# Interface edits in a nanobody against a Klebsiella HutD/Ves family protein

The target is a HutD/Ves family protein from Klebsiella, and the sequence used may represent a single domain. Its binding site spans several β-strands and the adjoining loops.

Target sequence: DAPFLWRASIATLQADGPFSPFPGVDRVITLLAGRPLRLRGEEIDHPLALWQPWAFPGEWELSSVGIVEPGLDFNVMTQRGR

Starting nanobody (VHH) sequence: QWQLVESGGGLVQAGGSLRLSCTASGFTFSPDAMGWYRQTAGNEREWVAAILRDGSTYYADSVKGRFTISRDNAKNTVYLQMNSLKPEDTAVYYCAALAVNPRNPLNVSVYWGQGTPVTVSS

Here is the predicted structure of the unmutated complex.
């Protein structure tokens, strides 16, 4: 059996804005740099503090809110299933 | 267990230099990201610099050009070279590390050191 696929990436956060959804993917986001912000979606309102990992399904349509200075986040994405 | 221990802090005159070290112990693999943060009394921790497993480095605007983050090739140690220090750099400096377990990548682990105080006198 093949191992599941996963990746890690870094993104810069310059301004409030939407995240791209990734169907079939589970995500963990960790804010490495900048100031605490919020991730908001239709029924989601999550405070994202520095170095506090948060797991969410990739299908969720979220936006970052409250960016007051540039930041950096670390993302882990795994394909759901095997 | 996994520990991060900072060292190298102290008292220095403005314009001087210090080199901070952060040594991770209890690790059997390299962290995916490490960074330096600082905190003054009554304020939230402020990001200073970060370095990734691939060697990429990132700096806060307030320290760019004066501070350099680096990582020992022997692994488990990250450094912060602080040059041209200003009284505004006075803070407790904290090291942090983030590690992803390849056997369970969604279980992201975060570790903080206890901090090393730096005082820059005018």

Numbering is sequential along each chain and follows no antibody scheme. The target's strands present a largely nonpolar surface, including Ile10, Val28, Thr30, Leu32, Leu72, Phe74 and Val76, along with the acidic Asp26. Its loops contribute Phe4, Trp6, Trp51 and Pro53, among others.

All structures and effects described here are predicted, and none rests on a binding measurement. Each variant is made from and compared with the current lead, initially the starting nanobody.

## Variant 1: V100L

With V100L, the binder is predicted to be on par with the current lead. Valine and leucine at this CDR3 position both contact target Trp6 and Phe74, so the extra carbon finds no new partner.

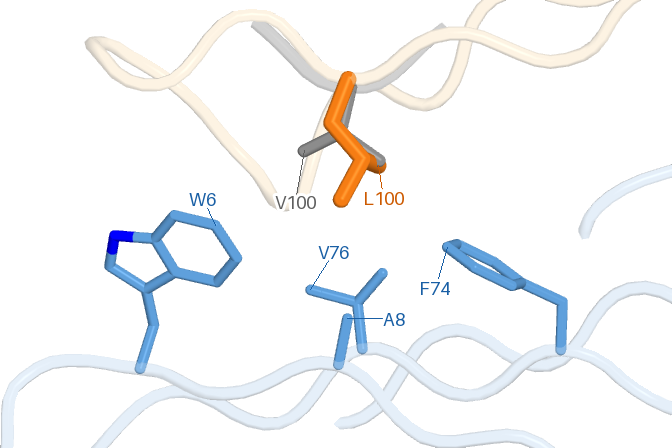
V100L with target Trp6, Ala8, Phe74 and Val76; in close-ups the old side chain is gray, the new one orange and target residues blue. The close-ups each come from a single predicted structure, whose polar contacts are dashed; the text goes by what most predictions agree on, which may be fewer bonds.

## Variant 2: D32Y, L52I, V108Y

Relative to the current lead, these edits seem to leave predicted complex formation unaffected. In CDR1, Tyr32 keeps target Phe74 and adds Ala8, while CDR2 Ile52 meets target Ile10 as leucine does. In CDR3, Tyr108 retains target Val28 and Pro53 but loses Val76. A new hydrogen bond from the binder's Pro102 backbone to target Trp6 may be offset by nonpolar contacts lost elsewhere in CDR3.

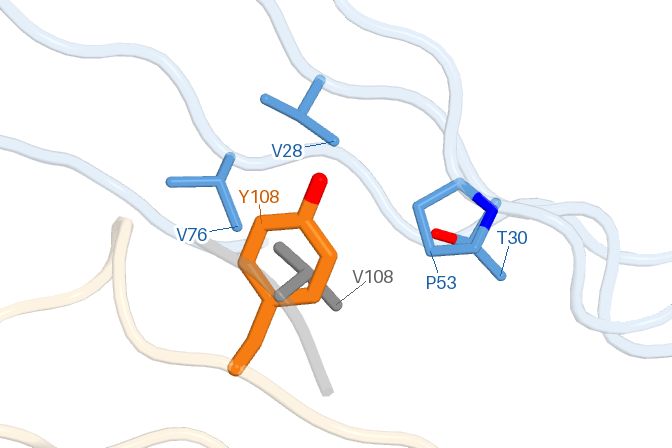
V108Y with target Val28, Thr30, Pro53 and Val76.

## Variant 3: Y58M, L98I, P105W

The computed affinity of this variant comes out behind that of the current lead. Binder position 58, in CDR2, shifts from target Leu72 to Ile10. In CDR3, Ile98 loses target Trp51, and Trp105 trades target Trp6 for Asp26. Framework Tyr37 also loses its hydrogen bond to target Trp51, and binder Val100 leaves target Trp6 and Phe74. Poorer coverage of these aromatic residues is a plausible cause, though no edit is isolated.

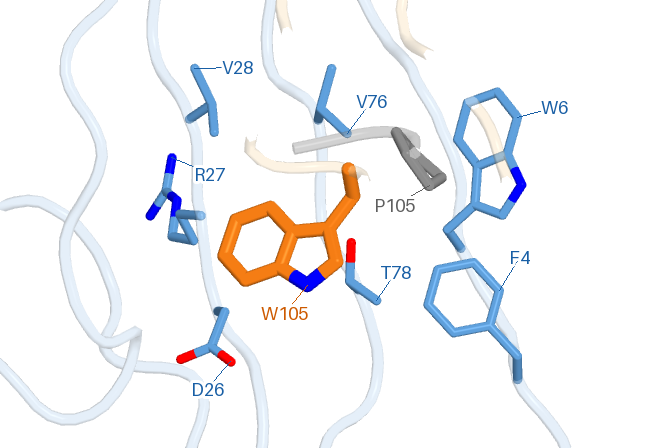
P105W with target Phe4, Trp6, Asp26 and Thr78.

## Variant 4: L52F, Y58F, P105Y

The predicted call for these edits is no difference. Binder Phe52 extends from target Ile10 to Leu32 and Phe74, and binder Phe58 adds target Ile10 to Leu72. Binder Tyr105 stays against target Trp6 and hydrogen-bonds to it, but gives up Phe4 and Thr78. Gains in CDR2 may balance losses in CDR3.

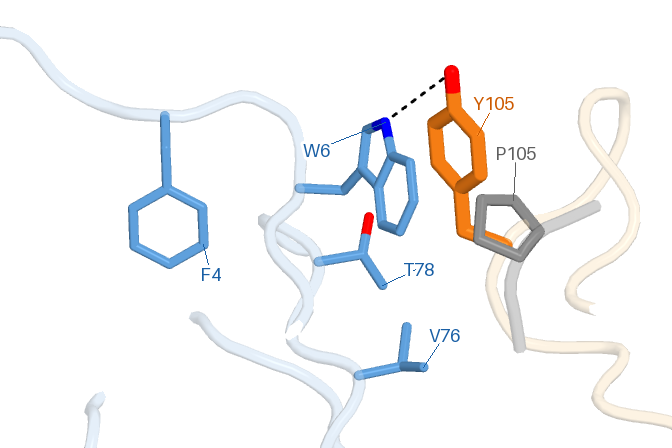
P105Y with target Phe4, Trp6, Val76 and Thr78.

## Variant 5: P102L

Against the current lead, P102L ties on predicted affinity. Pro102 in CDR3 only grazes target Trp6, whereas leucine rests against it. The fuller contact brings no evident benefit, perhaps because the loop gives up proline's rigidity.

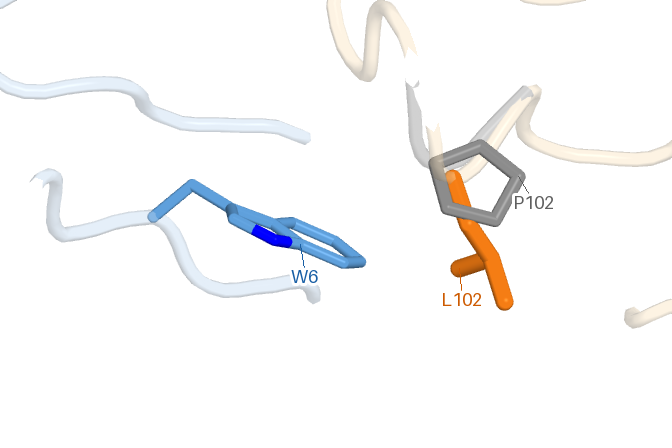
P102L with target Trp6.

## Variant 6: D32L, A33E, Y58W

Should the binder carry these edits, its affinity is expected to hold steady. Binder Leu32 adds target Trp6 to Phe74, and its CDR1 neighbor Glu33 also reaches that phenylalanine, which binder Val100 now loses. Binder Trp58 contacts target Ile10 in place of Leu72. Much of the change amounts to an exchange of partners.

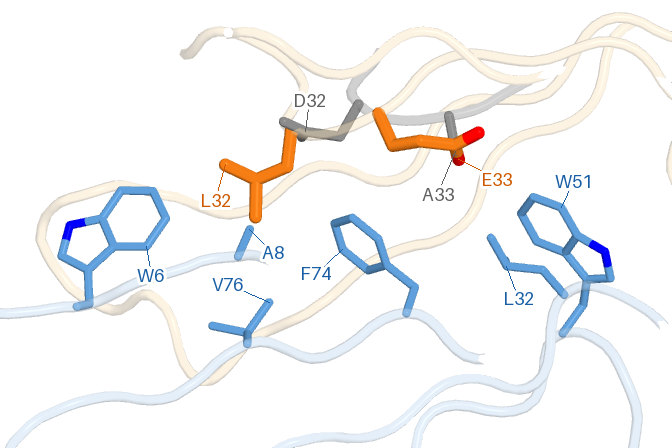
A33E and D32L with target Trp6, Leu32, Trp51 and Phe74.

## Variant 7: D32M, P102F, L106K

This variant is predicted to bind about as well as the current lead. Binder Met32 keeps target Phe74, and binder Phe102 settles against target Trp6. In CDR3, Lys106 forms a salt bridge with target Asp26 but loses leucine's contact with target Val28. The ion pair may only just repay that loss and the cost of desolvating the charges.

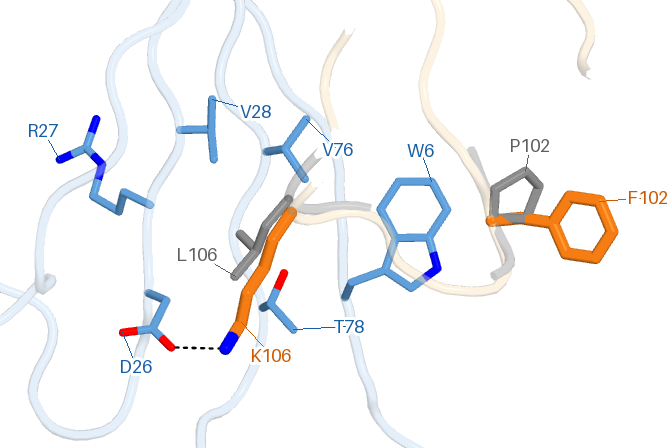
L106K and P102F with target Trp6, Asp26, Val28 and Thr78.

## Variant 8: L52D

L52D appears to leave modelled complex formation unchanged. Aspartate still contacts target Ile10, although a carboxylate is a poor chemical match for it. New contacts may compensate: binder Ala33, Trp47 and Tyr58 reach target Phe74, Leu72 and Ile10, respectively.

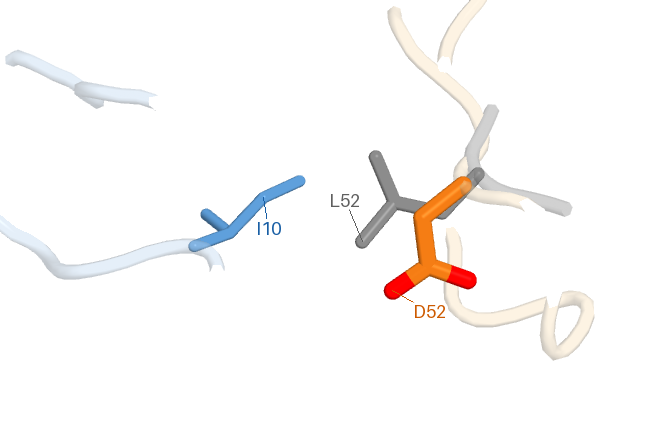
L52D with target Ile10.

## Variant 9: Y58M, L98Y, V100Y

The predicted affinity of this variant comes out far behind that of the current lead. The binder cannot be placed reliably on the target, so no new contacts can explain the result. In the lead, binder Tyr58 meets target Leu72, while binder Leu98 and Val100 together cover target Trp6, Thr30, Trp51 and Phe74. Two bulky, hydroxyl-bearing tyrosines may fit that surface badly, but Y58M could also contribute.

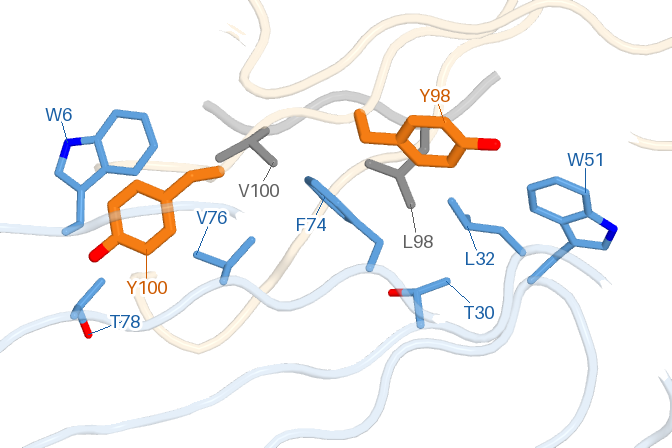
L98Y and V100Y with target Trp6, Thr30, Trp51 and Phe74.

## Variant 10: Y58T

For Y58T, the computed verdict is no difference. The short threonine nearly loses touch with target Leu72, which suggests that tyrosine's contact there contributes little in this background.

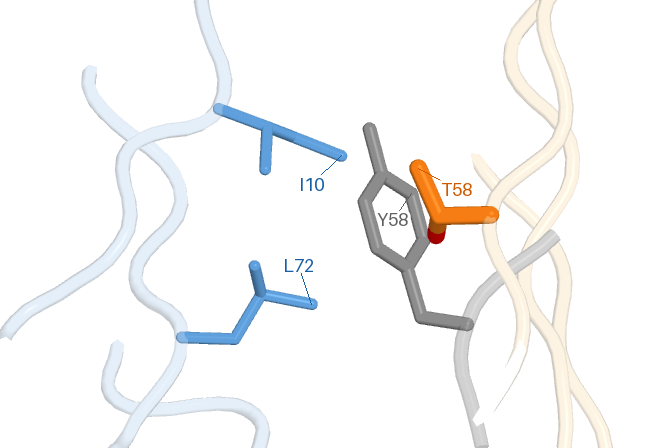
Y58T with target Ile10 and Leu72.

## Variant 11: A33V

Against the current lead, A33V wins on predicted affinity. Binder Ala33 only brushes target Leu32 and Trp51, whereas valine sits against target Leu32 and Phe74. Framework Trp47 gains target Leu72, although binder Asp32 loses target Phe74. The added methyl groups probably fill a nonpolar gap without the charge that glutamate brings in variant 6. A33V is carried forward, and contacts are now compared with this new lead's pose.

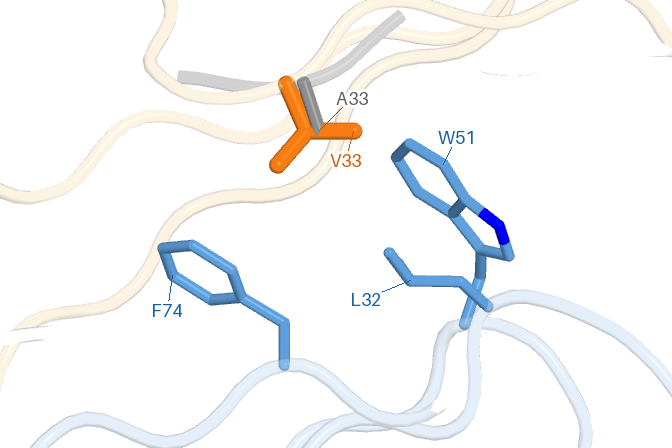
A33V with target Leu32, Trp51 and Phe74.

## Variant 12: L98F, V100I, P102N

With these edits, affinity is expected to stay level. Binder Phe98 adds target Leu32 to Thr30, Trp51 and Phe74. Binder Ile100 keeps valine's partners, and Asn102, like proline, only skims target Trp6. Binder Val33 gains target Ile10, but binder Tyr37 and Ala96 lose target Leu50 and Trp51, respectively, which may cancel the gains.

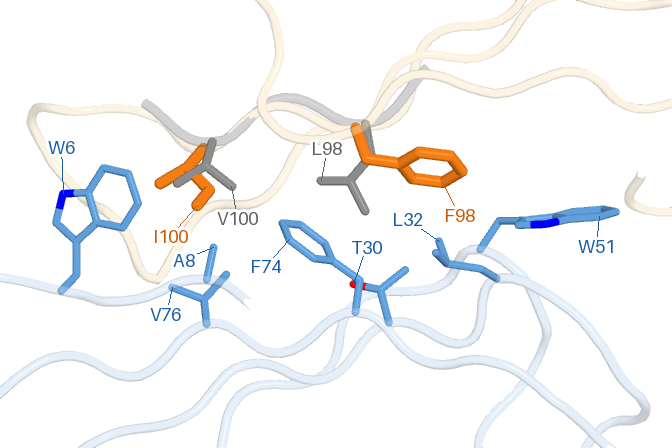
L98F and V100I with target Trp6, Thr30, Leu32, Trp51 and Phe74.

## Variant 13: Y58T, V100I, R103E

These edits are predicted to make a poorer binder than the current lead. Binder Tyr58 touches both target Ile10 and Leu72 in this lead, and threonine keeps only the latter. Binder Ile100 changes no partners, and CDR3 position 103 has no lasting target contact as arginine or glutamate. Binder Tyr37 loses target Leu50. Since Y58T is neutral in variant 10, the contacts give no clear explanation.

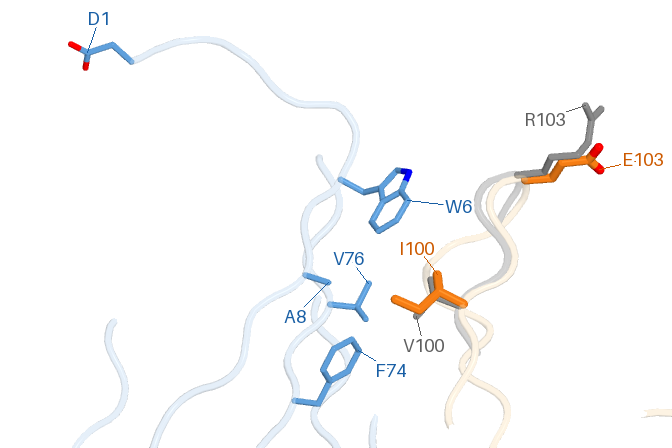
V100I and R103E with target Asp1, Trp6, Phe74 and Val76.

## Variant 14: P105D

Relative to the current lead, P105D is predicted to disfavor complex formation. Binder Pro105 lies against target Trp6, whereas aspartate finds no stable partner, and neighboring Leu106 loses target Val28 and Thr78. Proline rings pair well with aromatic faces, so a small charged replacement probably loosens this stretch of CDR3.

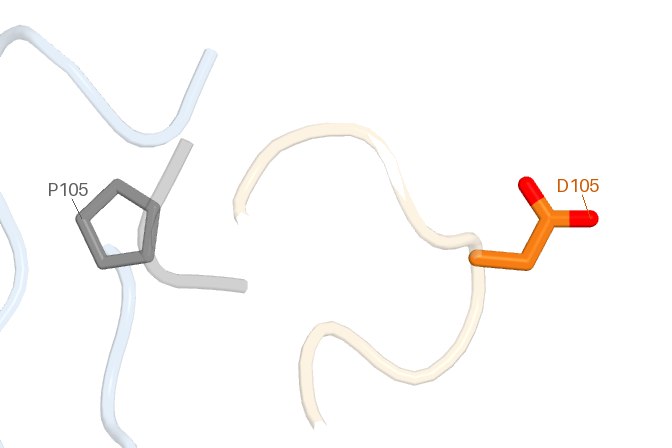
P105D, with the old binder laid onto the new pose.

## Variant 15: L52Y, L98F, R103E

The computed affinity of this variant comes out ahead of the current lead's. Binder Tyr52 keeps target Ile10, adds Phe74 and hydrogen-bonds to the backbone of target Ala8. Binder Phe98 trades target Phe74 for Leu32, while binder position 103 remains unengaged. Binder Asp32, Val33 and Arg45 gain target Phe74, Ile10 and Trp51, respectively, though the Tyr37 and Ala96 losses of variant 12 recur. The two rings may jointly cover the strands better, but no edit can be credited alone. All three are carried forward.

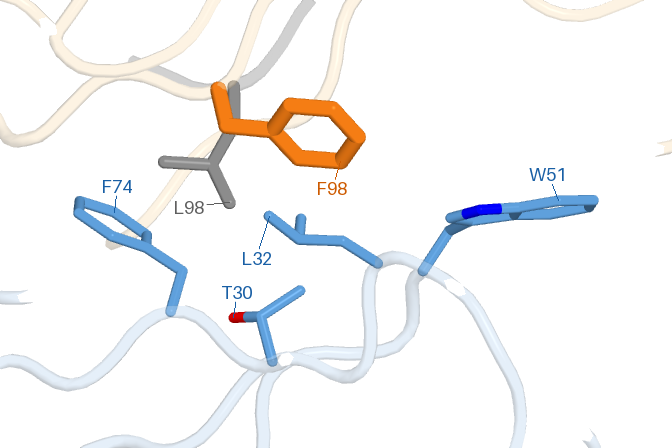
L98F with target Thr30, Leu32, Trp51 and Phe74.

## Variant 16: Y58W, P105V, L106W

The predicted call for this combination is worse. Binder Trp58 keeps target Ile10 and Leu72. Binder Val105 leaves target Phe4 and Trp6 for Thr78, and binder Trp106 exchanges target Val28 and Thr78 for Ala55 while retaining Asp26. As in variants 3 and 14, separating binder position 105 from target Trp6 may be costly.

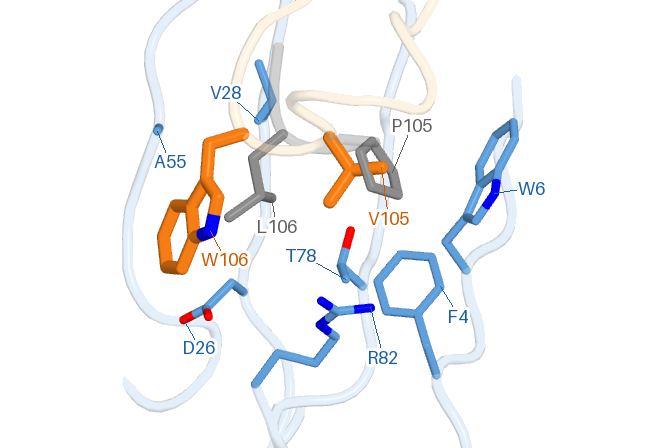
L106W and P105V with target Phe4, Trp6, Asp26, Val28, Ala55 and Thr78.

## Variant 17: Y58F, E103Q, V108Y

Against the current lead, this variant loses heavily on predicted affinity. Binder Phe58 adds target Thr12, and binder Gln103 remains without a partner. Binder Tyr108 gains target Val76 and a hydrogen bond to Thr30, but both it and binder Val110 lose target Pro53. That loss may matter, since V108Y keeps the proline contact in the neutral variant 2. The contacts do not readily explain so large a drop.

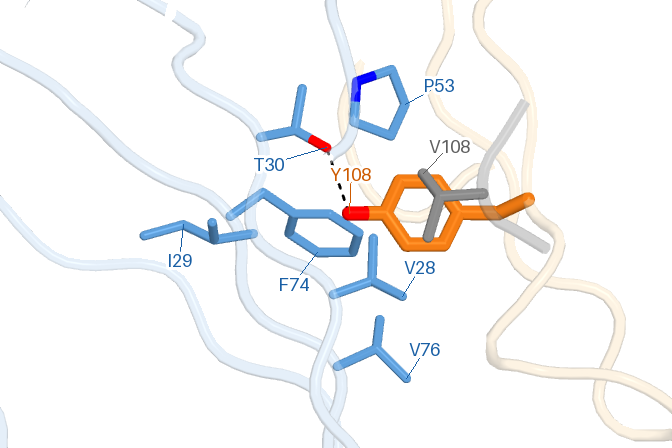
V108Y with target Val28, Thr30, Pro53, Phe74 and Val76.

## Variant 18: Y52L, Y58W, E103Y

Should the binder carry these edits, its affinity is predicted to rise. Binder Tyr103 reaches target Ala2 and Pro3, which glutamate does not engage, and binder Trp58 keeps target Ile10 and Leu72. Restored binder Leu52 retains target Ile10 but gives up Phe74 and the Ala8 hydrogen bond. Target Trp6 gains a hydrogen bond from binder Asp32 and a contact with binder Pro102. A broader hold on the target's N-terminal loop plausibly outweighs the losses, although the edits are not separated. All three are kept.

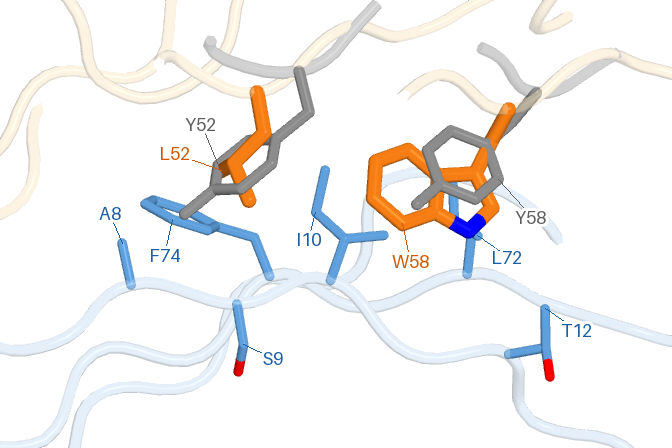
Y52L and Y58W with target Ala8, Ile10, Leu72 and Phe74.

## The resulting design

Variant 18 is the best design overall and is predicted to bind far better than the starting nanobody, with a confidently modelled interface. Its net edits are A33V, Y58W, L98F and R103Y.

Final sequence: QWQLVESGGGLVQAGGSLRLSCTASGFTFSPDVMGWYRQTAGNEREWVAAILRDGSTWYADSVKGRFTISRDNAKNTVYLQMNSLKPEDTAVYYCAAFAVNPYNPLNVSVYWGQGTPVTVSS

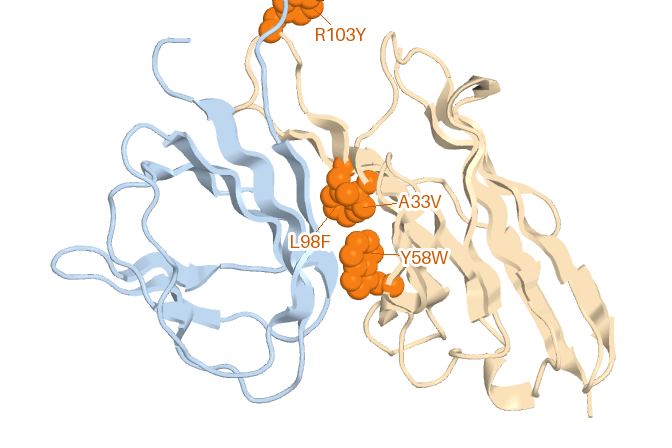
The final complex, with the target pale blue, the binder pale orange and side chains that differ from the start as orange spheres.

## What this target wants from a binder

The predictions favor nonpolar coverage of the target's strands and loop aromatics. A compact valine at binder position 33, against target Phe74, is the only improvement traced to a single edit. Leucine or phenylalanine suits binder position 98, by target Thr30 and Trp51, and an aliphatic residue suits position 100, by target Trp6 and Phe74. The unedited framework also carries the interface: Tyr37 hydrogen-bonds to target Trp51 and the Leu32 backbone, Trp112 contacts target Trp51, and Trp47 covers target Ala33 and Leu72.

In CDR3, the favored arrangement holds Pro105 against target Trp6, Val108 and Val110 against target Pro53, and Tyr103 against target Ala2 and Pro3. Binder positions 32, 52, 58 and 102 accept varied side chains, and an added hydrogen bond or salt bridge does not reliably raise predicted affinity.

The predictions argue most directly against aspartate at binder position 105. On evidence from combined edits, they also disfavor other replacements there that lose target Trp6, paired tyrosines at binder positions 98 and 100, and changes that draw CDR3 away from target Trp51 or Pro53.